Fitting a nanobody to a FlgD Ig-like domain

A protein surface that mixes greasy side chains, small polar groups and charges of both signs poses a problem of placement. A binder must cover the nonpolar parts while repaying each polar group for the water it displaces. Such a site, built from strands and loops, lies on a FlgD Ig-like domain-containing protein from unclassified Elusimicrobiota. All structures and binding outcomes here come from computation, and none has been measured.

The target sequence, which may be one domain of the protein, is: MAALAILCAGTLRAEGNPVQYLPGMAASGGLPREIITDLTNYPNPFDSRKPGMEGQTLISYMLAKDAKVSVEVYGLLGHRVRSWEFTAGANGGRQGSNLITWDGTNDAGRKVSKGGYLAQIVIETPETTVTAVRKIGVIH

The starting nanobody, of 114 residues, is: QVQLVETGGGLVQPGGSLRLSCTASGFTFSFRDMTWYRQAPGKQRELVAVISQDGDIKNYTDSVRGRFTISRDNTKNMVYLQMNSLKPEDTAVYYCNVFMNDSWGQGTQVTVSS

Numbering runs sequentially along each chain and follows no antibody convention. In the starting model, the binder's CDR1 lies along target residues Gln95 to Ser97 and reaches Asp38. CDR2 meets the target's Arg94, Leu58 and Leu99, CDR3 rests near its Thr40 and Tyr42, and framework residues touch the loop bearing its Met53. In each round a script makes a change to the incumbent, the best design so far.

In round 1, V50G in CDR2 yields a binder predicted to grip the target less firmly than the incumbent. The binder's Val50 rests against the target's Leu58 and Leu99, whereas the glycine variant cannot be placed reliably. Removing the side chain probably uncovers this nonpolar patch and may also loosen the backbone. Valine stays.

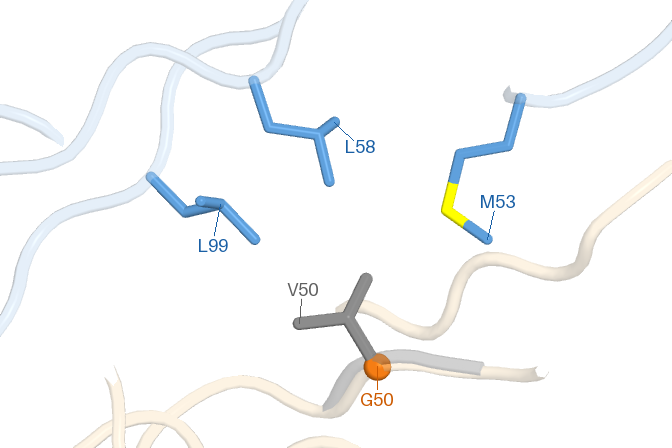
V50G is overlaid on the earlier pose near target Met53, Leu58 and Leu99, with the old side chain gray, the new one orange and target residues blue. Throughout, dashed lines are the polar contacts of just the one model drawn; some don't hold up in repeat predictions, and the text doesn't count them.

Round 2 brings R32H to CDR1, and the variant is predicted to bind much like the incumbent. Arg32 forms a salt bridge with the target's Asp38, hydrogen-bonds to its Ser97 and touches its Met62. Histidine keeps only Met62 and adds the target's Leu4. The binder also moves, and its Asp33 gains a hydrogen bond to Ser97. These new contacts may offset the lost bridge, but the tie leaves arginine in place.

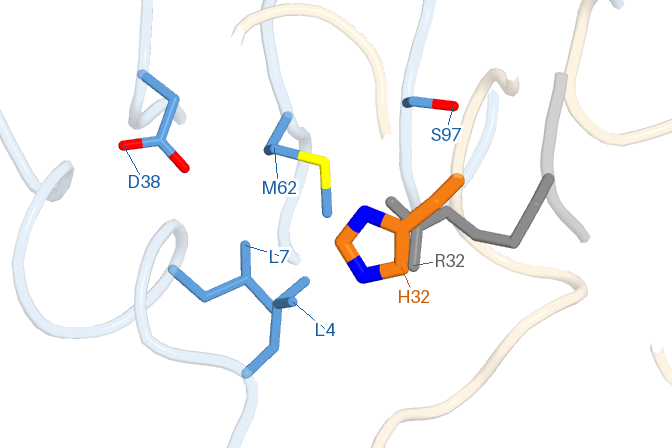
R32H is shown with target Leu4, Asp38, Met62 and Ser97.

For the S52V variant of round 3, altered in CDR2, the computed affinity holds steady. Ser52 only grazes the target's Arg94, while valine finds a nonpolar partner in the target's Leu99. The binder settles differently, however, losing the bridge from its Arg32 and some contact from its Val50 and Phe99. Gain and loss appear to cancel, and serine is retained.

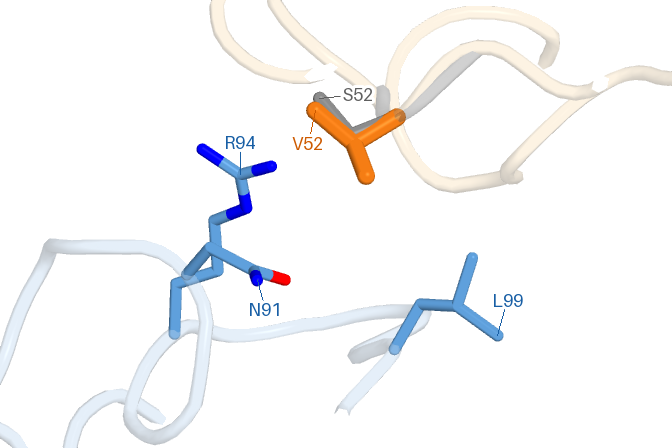
S52V is shown in the new pose with target Asn91, Arg94 and Leu99.

M100T in CDR3, the change of round 4, gives a binder expected to hold the target more firmly. Met100 lies against the target's Thr40 and Tyr42, and threonine trades Tyr42 for Asp38. A compact side chain with both a hydroxyl and a methyl plausibly suits this polar corner better than a long, flexible one. The variant becomes the incumbent.

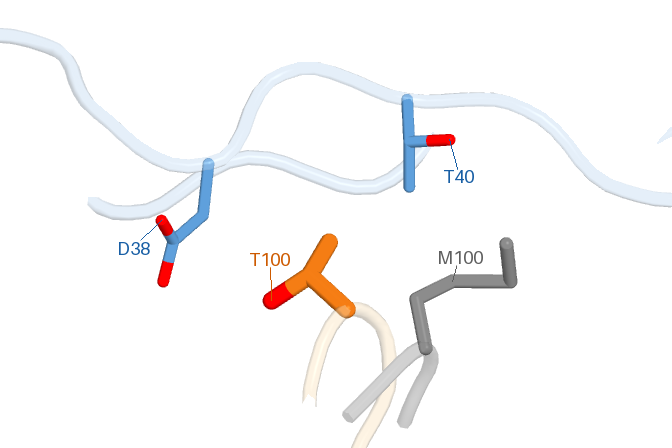
M100T is shown in the new pose with target Asp38 and Thr40.

With T100D, in round 5, predicted binding is looser. Aspartate leaves the target's Asp38 and Thr40 for its Tyr42, perhaps because the carboxylates repel. The binder slides and gains contacts elsewhere, but its Phe31 loses the target's Gln95 and Gly96 and a backbone hydrogen bond to Ser97. A change in CDR3 can thus disturb CDR1. Threonine stays.

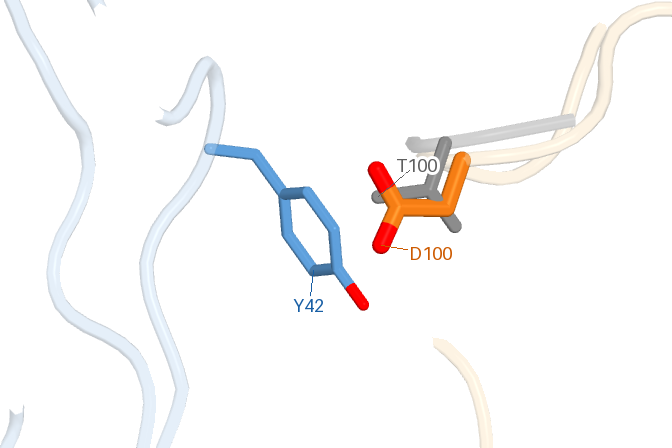
T100D is shown in the new pose with target Tyr42.

For F31Y in CDR1, in round 6, the modelled affinity is essentially unchanged. Like phenylalanine, tyrosine covers the target's Gln95 and Gly96 and hydrogen-bonds to its Ser97 through the backbone. The added hydroxyl finds no evident partner, and the change is not kept.

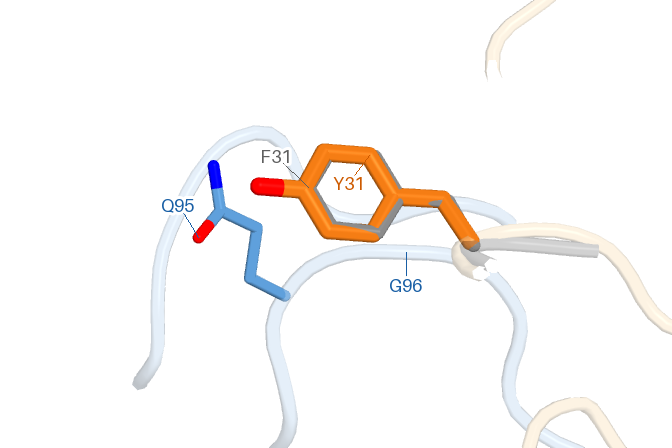
F31Y is shown with target Gln95 and Gly96.

In round 7, D33L in CDR1 produces a binder whose predicted grip is far weaker. Asp33 touches the target's Ser97 and hydrogen-bonds to it through the backbone, while the leucine variant has no dependable binding position. Leucine could offer the same backbone groups, so the likely difficulty is a bulkier, nonpolar side chain beside the serine. It is discarded.

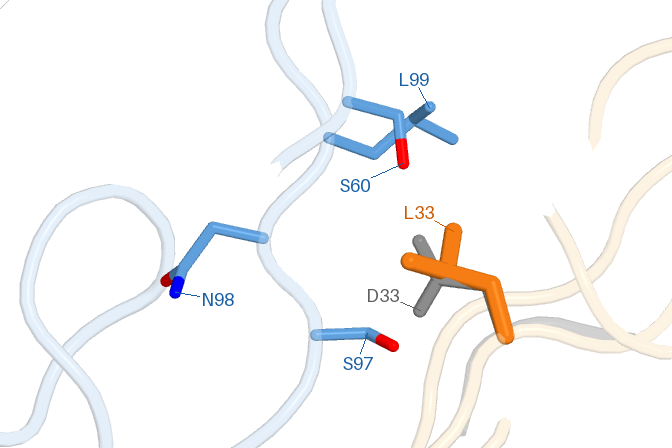
D33L is overlaid on the earlier pose near target Ser60, Ser97, Asn98 and Leu99.

With D33E, in round 8, the binder is predicted to bind more tightly. Glutamate preserves the contacts with the target's Ser97 and also reaches its Leu99, which the binder's Val50 gives up. The extra methylene seems to add reach without sacrificing the carboxylate. Further off, the binder's Phe99 favors target Leu58 over Tyr42, and its Thr100 gains a hydrogen bond to target Asp38. The incumbent now carries D33E/M100T.

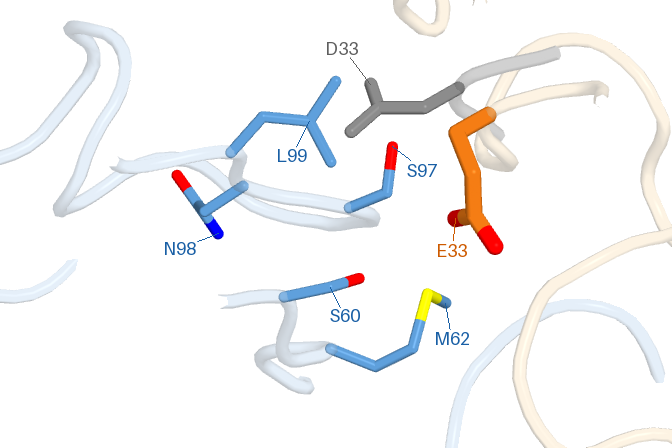
D33E is shown with target Ser60, Met62, Ser97, Asn98 and Leu99.

For the T100R variant of round 9, the computed affinity declines. Arginine still touches the target's Asp38 and Thr40, but it loses threonine's hydrogen bond and forms no salt bridge in return. It also approaches the target's Arg134, where like charges probably repel. Threonine is retained.

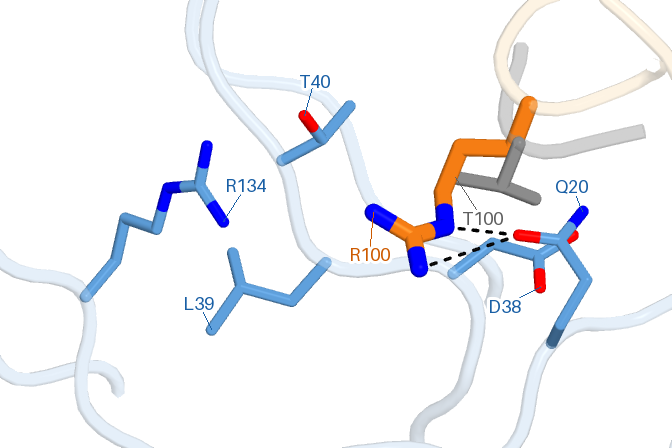
T100R is shown with target Asp38, Thr40 and Arg134.

Q53L in CDR2, in round 10, yields a binder expected to grip far less firmly. The binder's Gln53 lies against the target's Arg94 and hydrogen-bonds to the backbone of its Gln95 and Ser97. Leucine makes no lasting contact, and the binder's Glu33 loses contacts with Ser97 too. A hydrocarbon cannot satisfy backbone polar groups, which probably explains the loss. Glutamine stays.

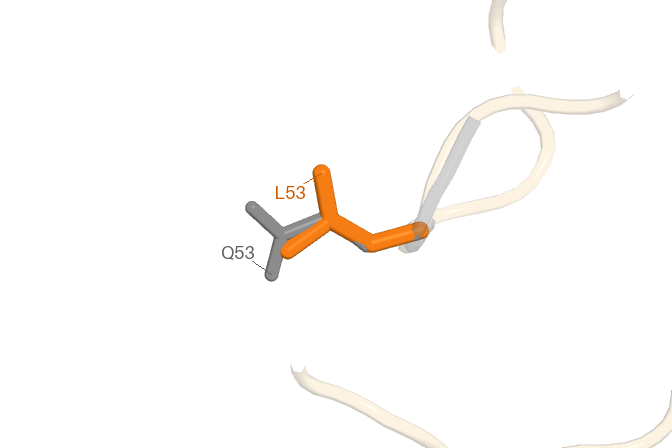
Q53L is shown in the new pose, with no target residue close enough to be drawn.

With Q53T, in round 11, predicted binding is again much looser, and the model finds no convincing arrangement for the complex. Threonine is polar but short and branched. Read alongside leucine, it suggests that reaching the target backbone takes both the length and the amide of glutamine. The incumbent stands.

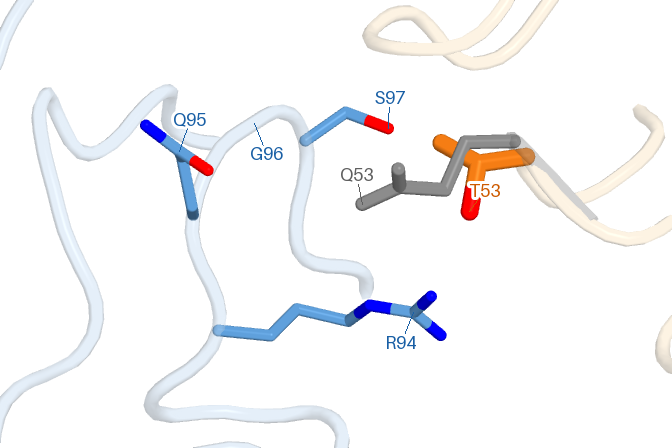
Q53T is overlaid on the earlier pose near target Arg94, Gln95, Gly96 and Ser97.

For I57D in CDR2, in round 12, the modelled affinity stays about level. Ile57 touches the target's Asn91, whereas aspartate has no consistent partner, and contacts elsewhere adjust a little. The Asn91 contact apparently contributes little, though isoleucine remains.

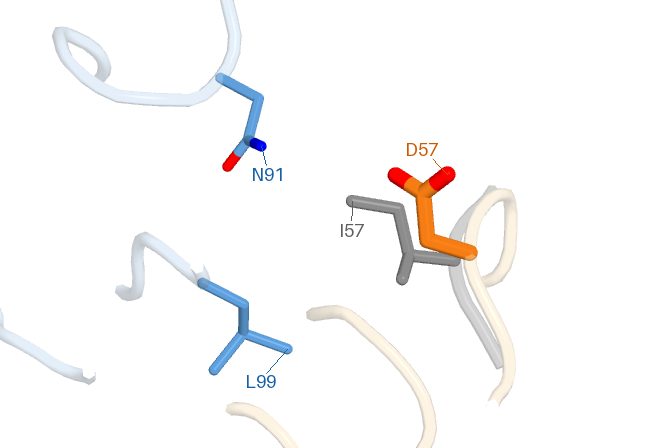
I57D is shown with target Asn91 and Leu99.

In round 13, E33Y gives a binder predicted to hold the target far less firmly. Glutamate fits against the target's Ser97 and Leu99, but the tyrosine variant cannot be positioned with any certainty. A rigid ring may be too large here and, like leucine, it lacks the carboxylate. Glutamate stays.

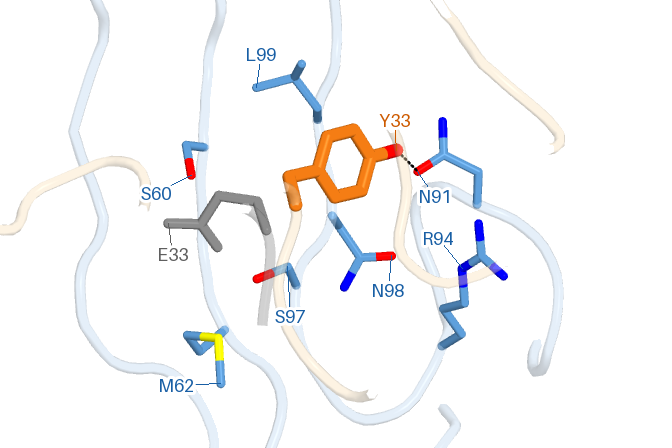
E33Y is shown with target Ser60, Met62, Arg94, Ser97 and Leu99.

With R32K, in round 14, the binder is expected to bind much more loosely. Arginine bridges to the target's Asp38 and touches its Met62, while lysine leaves the complex poorly defined despite keeping the charge. Since histidine was tolerated without the bridge, a flat group near Met62 may matter more than charge, although the contacts cannot settle this. Arginine is kept.

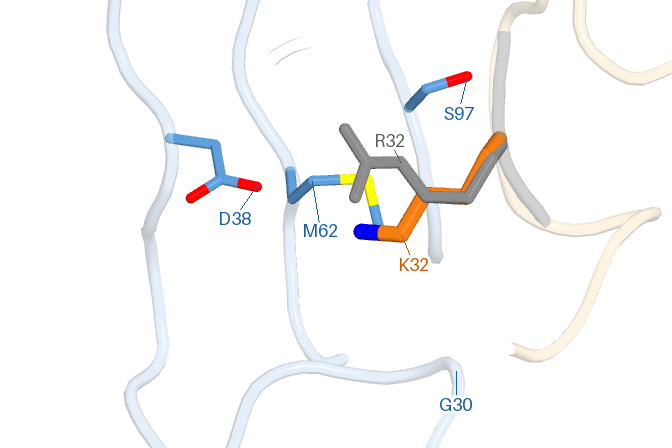
R32K is overlaid on the earlier pose near target Asp38, Met62 and Ser97.

For the F31L variant of round 15, the predicted affinity improves. Leucine covers the target's Gln95 and Gly96 and retains the backbone hydrogen bond to its Ser97, just as phenylalanine did. The binder's Glu33 even sheds some contact with Ser97, though a hydrogen bond remains. The contacts do not explain the gain, but an aromatic ring seems unnecessary. F31L joins the incumbent.

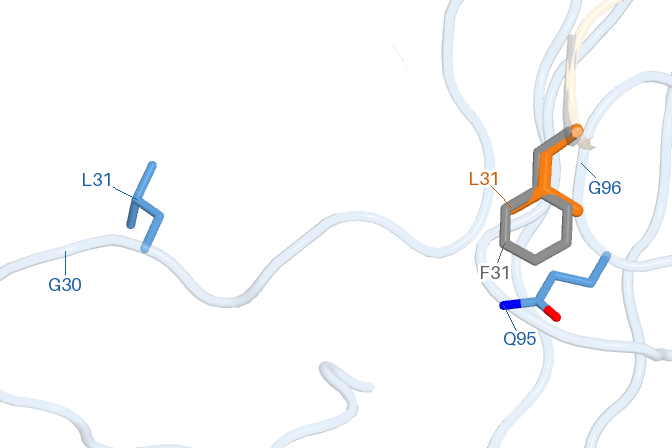
F31L is shown with target Gly30, Leu31, Gln95 and Gly96.

Round 16 applies E33Y to this incumbent and yields a binder with a far weaker computed grip. Glu33 hydrogen-bonds to the target's Ser97 and touches its Leu99, and tyrosine once more gives no trustworthy complex. The smaller residue at binder position 31 evidently does not rescue the ring, so glutamate remains.

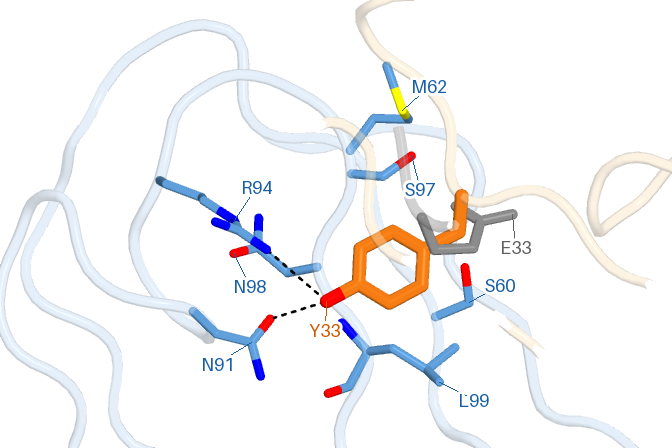
E33Y is shown with target Ser60, Ser97, Asn98 and Leu99.

With T100S, in round 17, predicted binding is looser. Serine still touches the target's Asp38, but loses the hydrogen bond to it and the contact with target Thr40. The binder's Tyr37 newly meets the target's Tyr42, without making up the difference. Threonine's methyl probably supplies contact and helps aim the hydroxyl, and threonine stays.

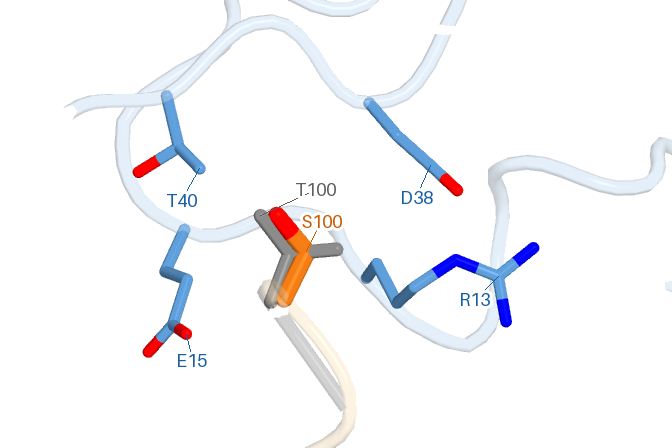
T100S is shown in the new pose with target Arg13, Glu15, Asp38 and Thr40.

The best design overall is F31L/D33E/M100T, which is predicted to bind far better than the start, through a confidently modelled interface.

Its sequence is: QVQLVETGGGLVQPGGSLRLSCTASGFTFSLREMTWYRQAPGKQRELVAVISQDGDIKNYTDSVRGRFTISRDNTKNMVYLQMNSLKPEDTAVYYCNVFTNDSWGQGTQVTVSS

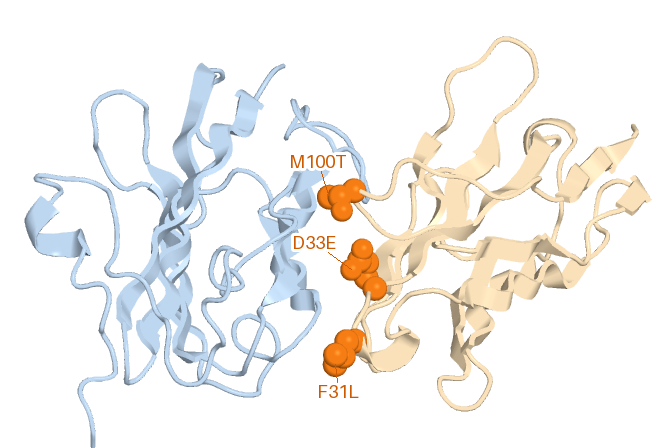
The final complex shows the target in pale blue, the binder in pale orange and the side chains that differ from the start as orange spheres.

The predictions favor a binder that closely complements the target's stretch from Arg94 to Ser97. Binder position 53 calls for glutamine, whose amide reaches the target backbone, and position 33 for a carboxylate, preferably glutamate, beside Ser97 and Leu99. At position 31, leucine does better over Gln95 and Gly96 than an aromatic ring. Position 32 accepts arginine or histidine near the target's Met62, position 50 needs some cover for its Leu58, as valine provides, and position 100 prefers threonine against its Asp38 and Thr40.

Around these, the binder's Asp54 and Asp56 pair with target Arg94, its Leu47 meets target Tyr42 and Met53, and its Phe99 meets target Leu58 and Ser60, though none was varied. Binder positions 52 and 57 each tolerate the substitution tried. The predictions argue against glycine at 50, lysine at 32, leucine or tyrosine at 33, a nonpolar or shortened side chain at 53, and either charge or the loss of the methyl at 100.